# Minibinder designs against an Enterobacterales recombinase family protein

The target was a recombinase family protein from Enterobacterales, possibly a single domain of it.

Target sequence: MKKCFIYHRVSSECQLAGTGIQRQADNLQAYVERTNLLAEMEDPEATIISDKGISAFKTNQNNLSIGELGRWMEQVRECMWDGSALVLESIDRFSRQNPFTVVAYLSELVNHNITIHDVSLNMLINRTNSAMLPIVTMSAQRAYEESKIKSDRIRDGWRRKRENAFNNGTIVTNKRPQWIDVQDDKYVLNDKVAIVREIFRLYQTGIGTPTIAKVLNAKGDEWLFESGRLWRGESVHKILKNKRVTGTIFISEIIRDYNSTSNPVEQKTYEMDVYPIAIPKEEFDLVQQLMKTRRPNNGRITTK

Starting binder sequence: QLTYREYLQKLAQLFQKMFPGSSGASRKDLEDFFDSPEVRELFKDDPDEYDLFKDNFFDLFDRFYPNR

Predicted structure:
Amino acid sequence: MKKCFIYHRVSSECQLAGTGIQRQADNLQAYVERTNLLAEMEDPEATIISDKGISAFKTNQNNLSIGELGRWMEQVRECMWDGSALVLESIDRFSRQNPFTVVAYLSELVNHNITIHDVSLNMLINRTNSAMLPIVTMSAQRAYEESKIKSDRIRDGWRRKRENAFNNGTIVTNKRPQWIDVQDDKYVLNDKVAIVREIFRLYQTGIGTPTIAKVLNAKGDEWLFESGRLWRGESVHKILKNKRVTGTIFISEIIRDYNSTSNPVEQKTYEMDVYPIAIPKEEFDLVQQLMKTRRPNNGRITTK
Amino acid sequence: QLTYREYLQKLAQLFQKMFPGSSGASRKDLEDFFDSPEVRELFKDDPDEYDLFKDNFFDLFDRFYPNR
């Protein structure tokens, strides 16, 4: 039977919003009307295929392991739909995580005389122009391959920056801590390192961060950072927690999903020993442990 | 700079213009397509994307038509 089929794939994000499904449906319906596709069909109405559709035939039976698309594919294999059309917004809606599965399905459809309409590319694929099938299928790969390629380029770029910083001590970033200056294209300690060291020393004597702030503020302006802002417990606490005092720099890599519906951020952070050392790592680690043991019930000192 | 989707759309448009009703483009014909001035102009500012699109295309082509 020669019939027009419209494929909708529902993501959990689109289901929550609701508007993504309707926008996809409106675009596909407009395409079918614009191309007058139903005039070529024996059925004057398009049939909707949906994996988690608004379309009625979602069964409550969990025995349907293949979904609506899989069941339709079996009908195609039984030659039920010779000469029919499958309309979809983009091939990546057909199988988003298995590009090689997409290859198998698309080849099978074309061999059973199904015409595939990819609306996003504004093109069709049939037996007579099947050489276009690789181009259409590349949309199914875009999220995976583009993300992987961009991640590899970013990783290689940061690897080169790390190697240059390690080998040459060169500046990796314009951001620097208040106790670090740049001199002759290298990071050096400045006079404000004494403030950092005093904060760590005082904390180890058992006094809390609000008291340390009072002590520093009483010592005069040379015990303030360049901004001139007075110390508070929070700003002292930030210094105590700042791993950059051990010479560490952080470089972040962001991996993005380019499948348009979201802006997911997968972030990897690389740690490098680039700054001169203000506080030895062992002392920093000791202070972190002290901060854990003092927190719940005040600034009371816990010995041993 | 074009996104992956924008490159793909423009590539597909060029393909349709150059093979309008192709009944069986050979691998050679498709290699010539990627080497054409039109495709090279599309990717002139991003040769890494050109290589990635070409490599992906022929990987898929070889899967669809393994006897070529």

All structures and binding changes here were predicted by computer, and none was measured experimentally.

## 1. R5I and L8S

Both substitutions fell in the binder's first helix. R5 had sat near the target's R142, another positive charge, while L8 had packed against target residues L121, M138 and S139.

Predicted binding was much weaker than for the starting design, which was retained. The complex could not be modelled reliably. Removing a like charge should have done little harm, so the likelier problem was the small, polar serine leaving a hydrophobic patch uncovered.

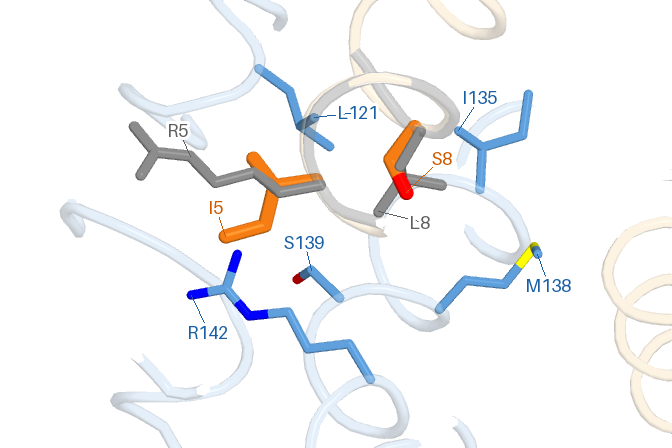
L8S and R5I overlaid on the earlier pose near target L121, M138 and R142, with old side chains gray, new ones orange and target residues blue. These views use one predicted model apiece and draw its polar contacts as dashes; only those that persist from model to model count as bonds in the text.

## 2. A12I and F15W

This design enlarged two side chains in helix 1. A12 had only grazed the target's L121, M123, M132 and I135, and F15 had rested on its A131, M132 and I135.

The pair was predicted to diminish binding and was dropped. No dependable pose emerged. These positions lie one turn apart and faced overlapping target residues, so the added bulk may have crowded that surface.

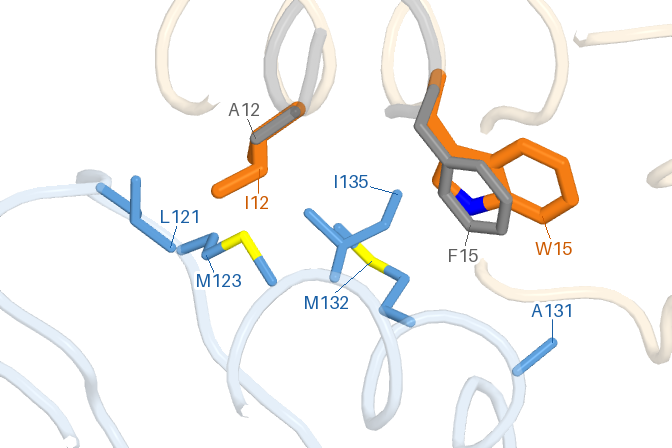
F15W and A12I overlaid on the earlier pose, beside target M123, A131, M132 and I135.

## 3. G21I, F64Y and Y65R

G21, in a binder loop, had brushed the target's T128. F64, in helix 4, had packed against target V103, S107, L133 and P134. Just beyond it, Y65 had leaned on target S130 and A131 and hydrogen-bonded to both.

Predicted binding was essentially unchanged, so the starting design stayed in place. I21 still only brushed T128, Y64 lay on target V103 and A104, and R65 found no lasting partner. The pose shifted, and binder S22 gained hydrogen bonds to the target backbone at N129 and A131, perhaps offsetting the losses.

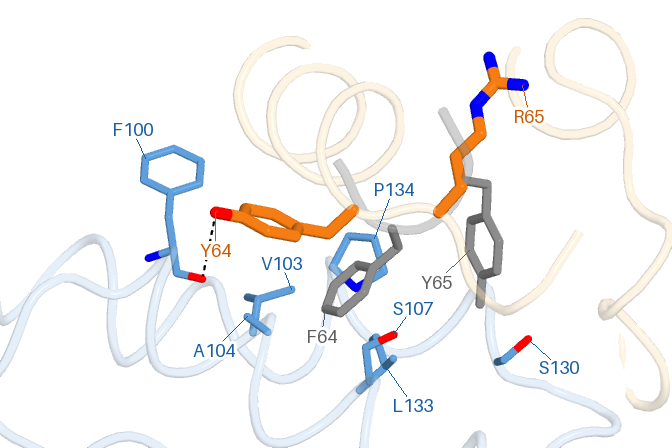
F64Y and Y65R with target V103, A104, S130 and P134.

## 4. L8N and L52I

Binder L8 had covered the target's L121, M138 and S139, while L52 in helix 4 had touched the target's I149.

This design had weaker predicted binding and was set aside. Its placement on the target was uncertain. Asparagine is close to leucine in size but polar, so hydrophobic character probably mattered at position 8, although the substitution at 52 may have contributed.

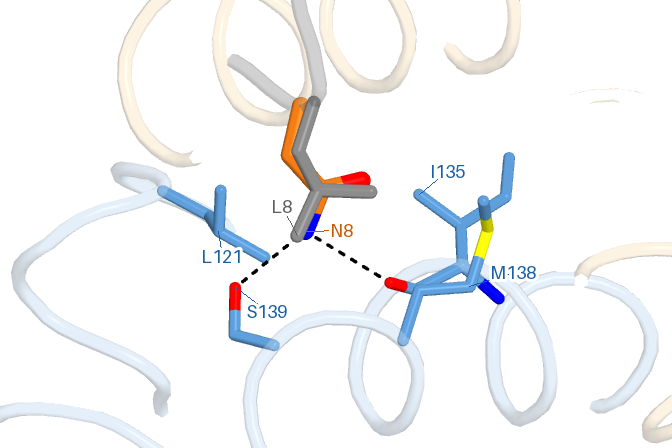
L8N among target L121, I135, M138 and S139.

## 5. F15N, F57I and L60Y

Binder F15 had contacted the target's A131, M132 and I135. In helix 4, F57 had packed against target P134 and I135, and L60 against target P134, T137 and M138.

Together these were predicted to diminish binding sharply, and none was kept. There was no trustworthy pose to inspect. A polar group at 15, a lost ring at 57 and a bulky, hydroxyl-bearing side chain at 60 could each have disturbed packing on this largely nonpolar target helix.

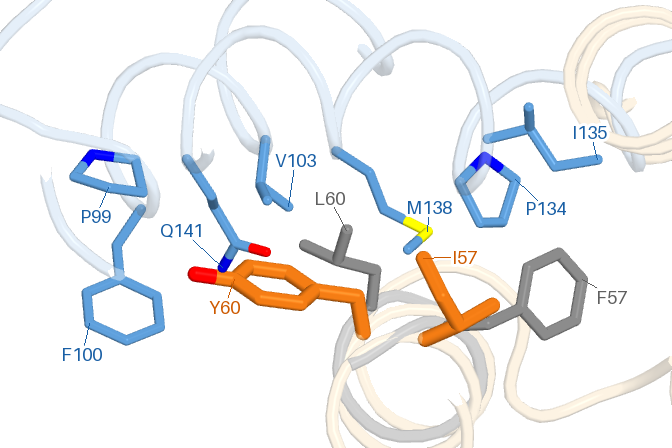
L60Y and F57I overlaid on the earlier pose, near target F100, P134, I135 and M138.

## 6. G21D and F57Y

The binder's G21 had made only glancing contact with target T128, and its F57 had sat on target P134 and I135.

Predicted binding was stronger, and this became the best design so far. Y57 kept the ring's packing and added a hydrogen bond to the target backbone at A131, while D21 still only grazed T128. Binder Q16 and S22 also gained hydrogen bonds to the target backbone, though L60 and Y65 each lost a packing contact. The tyrosine hydroxyl offered the simplest explanation, since it added a polar anchor without giving up the ring, but it was not tested alone.

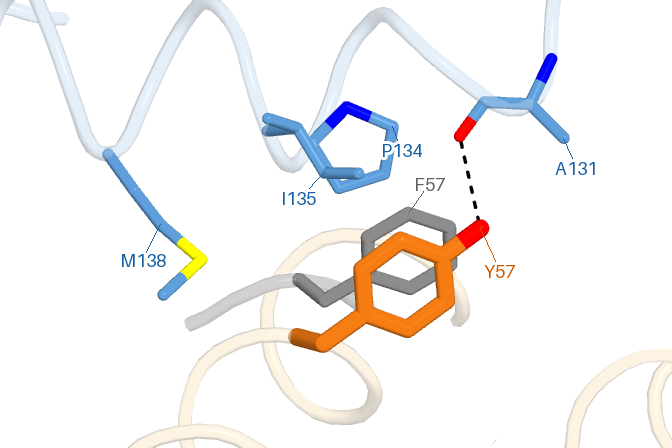
F57Y with target A131, P134, I135 and M138.

## 7. L8Y and D21E

In the best design so far, L8 had nestled among the target's L121, I135, M138 and S139, and D21 had lain at the edge of target T128.

These substitutions were predicted to diminish binding and were not carried forward. Y8 kept the leucine's partners, reached target V136 and hydrogen-bonded to the target backbone at I135, V136 and S139. E21 remained peripheral. The contacts did not explain the decline, though fitting a large ring so close to the target helix may have caused strain.

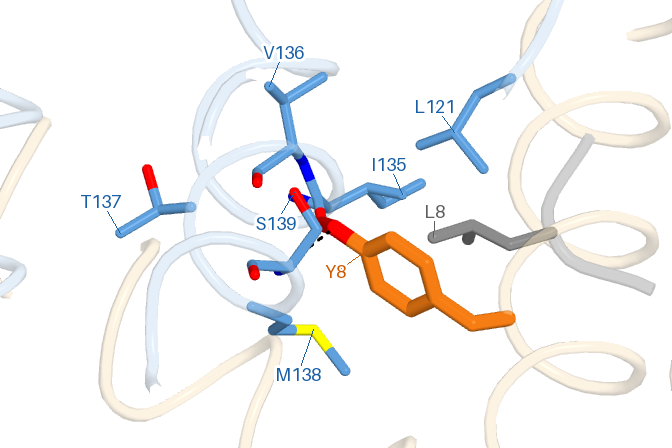
L8Y with target L121, I135, V136, M138 and S139.

## 8. A12G and S23G

Binder A12 had packed against the target's M123. The loop residue S23 had rested on target T128 and shared a backbone-to-backbone hydrogen bond with it.

Predicted binding held about level, and design 6 remained the best design so far. G12 only skimmed target M123, M132 and I135, while G23 preserved the hydrogen bond. That bond needs no side chain, which probably explained why the serine could be spared.

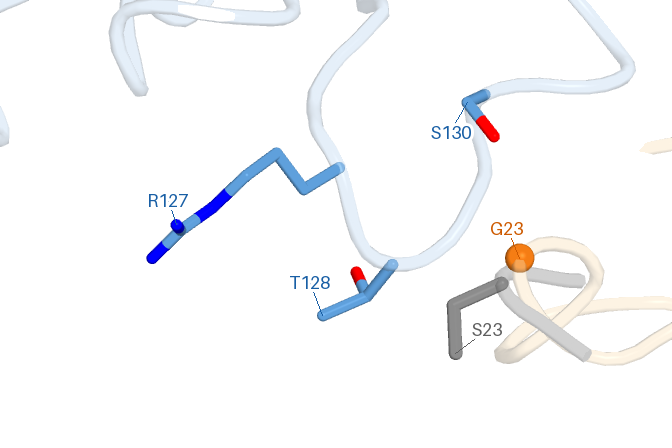
S23G near target R127, T128 and S130, with the old binder overlaid on the new pose.

## 9. N56R and Y65F

N56, in the binder's fourth helix, had touched the target's M138. Y65 had packed against target S130 and hydrogen-bonded to its backbone.

The pair was predicted to boost binding, and both substitutions were carried forward. R56 stretched across target M138 and Q141 and formed a salt bridge with E145, despite approaching the positive R142. F65 gave up the hydrogen bond but packed on target S130 and A131, and binder F64 gained contact with target L106. Arginine plausibly suited this edge because its long stem could cover methionine while its charged tip reached glutamate, although F65 may have shared the credit.

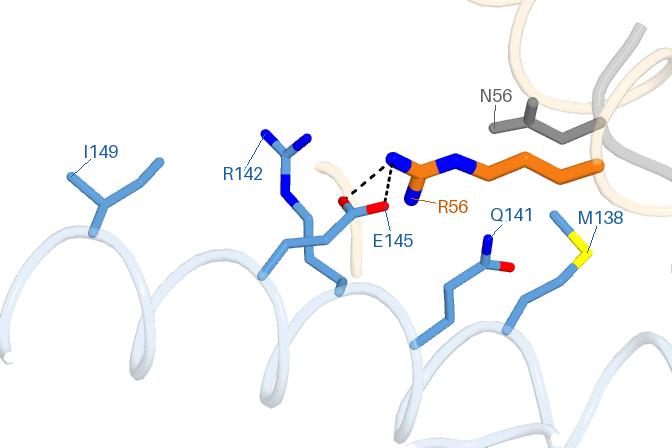
N56R with target M138, Q141, R142 and E145.

## 10. L8Y, Q16R and F64L

Binder L8 had contacted the target's L121, I135, M138 and S139, and Q16 had lain on target M132. F64 had spanned target V103, L106, L133, P134 and T137.

Predicted binding came out weaker, leaving design 9 as the best design so far. Y8 lost L121 and I135 and touched the target's R142 instead, and binder Y4 lost its hydrogen bond to the target backbone at M138. R16 stayed on M132, while L64 reached only V103 and P134. Reduced hydrophobic coverage at both 8 and 64 was a likely cause.

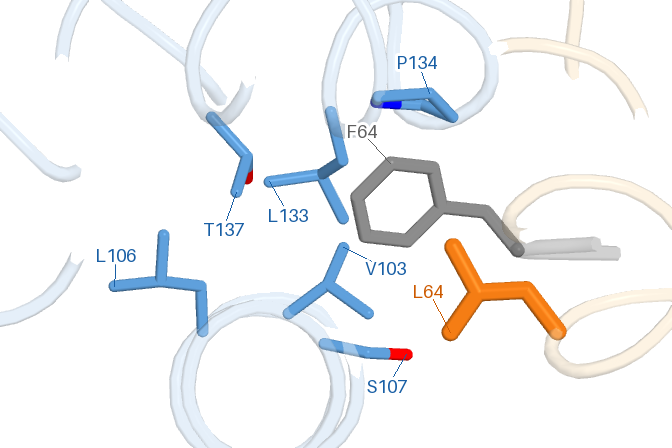
F64L with target V103, L106, L133, P134 and T137.

## 11. Q16N and S23G

The binder's Q16 had packed on target M132, while S23 had held target T128 through packing and a backbone hydrogen bond.

There was little change in predicted binding, and design 9 was retained. The shorter N16 only brushed target M123, N129 and M132, and binder D21 lost its packing on T128. G23 again kept the hydrogen bond, suggesting that the loop's backbone mattered more than the side-chain contacts lost.

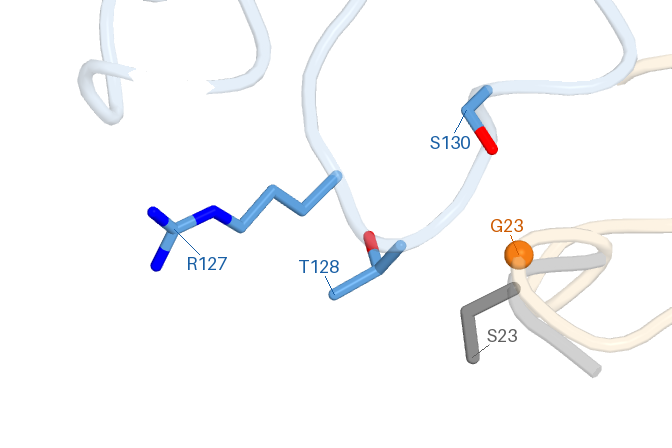
S23G beside target R127, T128 and S130.

## 12. L8E, Y57V and F61V

Binder L8 had covered the target's L121, I135, M138 and S139. Y57 had packed on target P134 and I135 and bonded to the backbone of A131, whereas F61 had scarcely reached P134.

Predicted binding was far weaker, and the design was discarded. No reliable complex was obtained. Glutamate would have brought a charge into a hydrophobic patch, and valine at 57 could supply neither ring nor hydroxyl. Shrinking F61 may also have loosened the binder's own core.

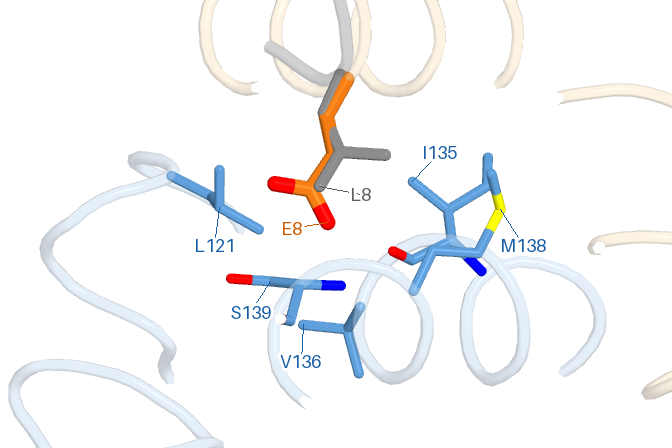
L8E overlaid on the earlier pose, among target L121, I135, M138 and S139.

## 13. Y4Q, R5K and D21E

Near the binder's N-terminus, Y4 had packed against the target's R142 and hydrogen-bonded to the backbone of M138, and R5 had hydrogen-bonded to target S120. D21 had rested on target T128.

The combination was predicted to diminish binding, so design 9 stood. Q4 only grazed R142, K5 lay against that like-charged residue, and E21 made little contact with T128. Binder L8, L60 and F64 each lost a hydrophobic partner, although Q16 gained hydrogen bonds to the target backbone. Losing the anchors at the start of helix 1 may have loosened the wider interface.

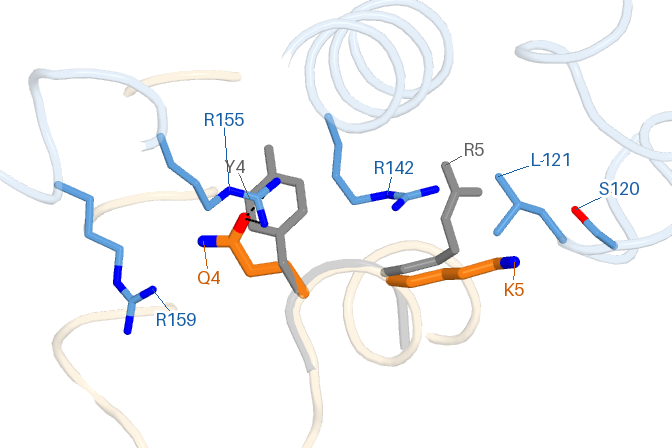
R5K and Y4Q near target S120, L121 and R142, with the old binder overlaid on the new pose.

## 14. A12G, F15L and L60F

Binder A12 had touched the target's M123, and F15 had packed on target A131, M132 and I135. L60 had contacted target P134, T137 and M138.

Predicted binding was stronger than for design 9, and all three substitutions were kept. F60 retained the leucine's partners and extended to target P99, F100, V103 and Q141, bridging two helices. L15 preserved the phenylalanine's contacts, G12 made only light ones, and binder Y57 gained packing on target M138. The broader coverage by F60 was the likeliest source of the gain, though it was not isolated. Tyrosine here had fared poorly in design 5, but alongside other disruptive substitutions.

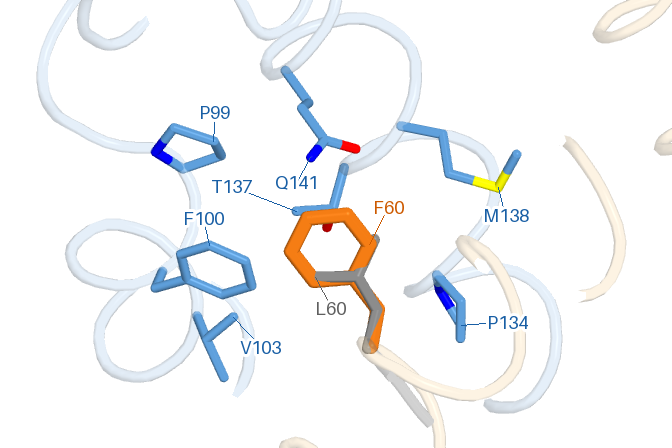
L60F with target P99, F100, V103, P134, T137, M138 and Q141.

## What the target wanted from a binder

Design 14 was the best overall, carrying A12G, F15L, G21D, N56R, F57Y, L60F and Y65F. Its interface was modelled with confidence, and its predicted binding was much stronger than that of the starting design.

Final binder sequence: QLTYREYLQKLGQLLQKMFPDSSGASRKDLEDFFDSPEVRELFKDDPDEYDLFKDRYFDFFDRFFPNR

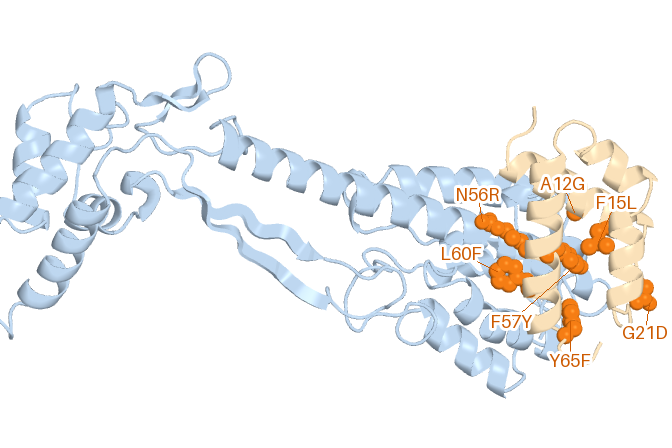
The final complex, with the target pale blue, the binder pale orange and side chains that differ from the start shown as orange spheres.

The predictions favored a hydrophobic face wrapped around the target helix bearing A131, P134, I135 and M138. On binder helix 1, that meant leucine at 8, leucine or phenylalanine at 15, a small residue at 12, and Y4 bonding to the target backbone. On helix 4, they favored tyrosine at 57 to reach the backbone of target A131, phenylalanines at 60 and 64 to extend toward target V103, and arginine at 56 to pair with target E145. The binder loop at 22 and 23 held target T128 through backbone hydrogen bonds, while position 65 tolerated quite different side chains.

Since every design combined substitutions, each preference remained an inference. The predictions argued against polar, charged or bulky residues at binder position 8, extra bulk at 12 and 15, a polar residue at 15, and glutamate at 21. They also favored keeping the aromatic rings at 4, 57 and 64.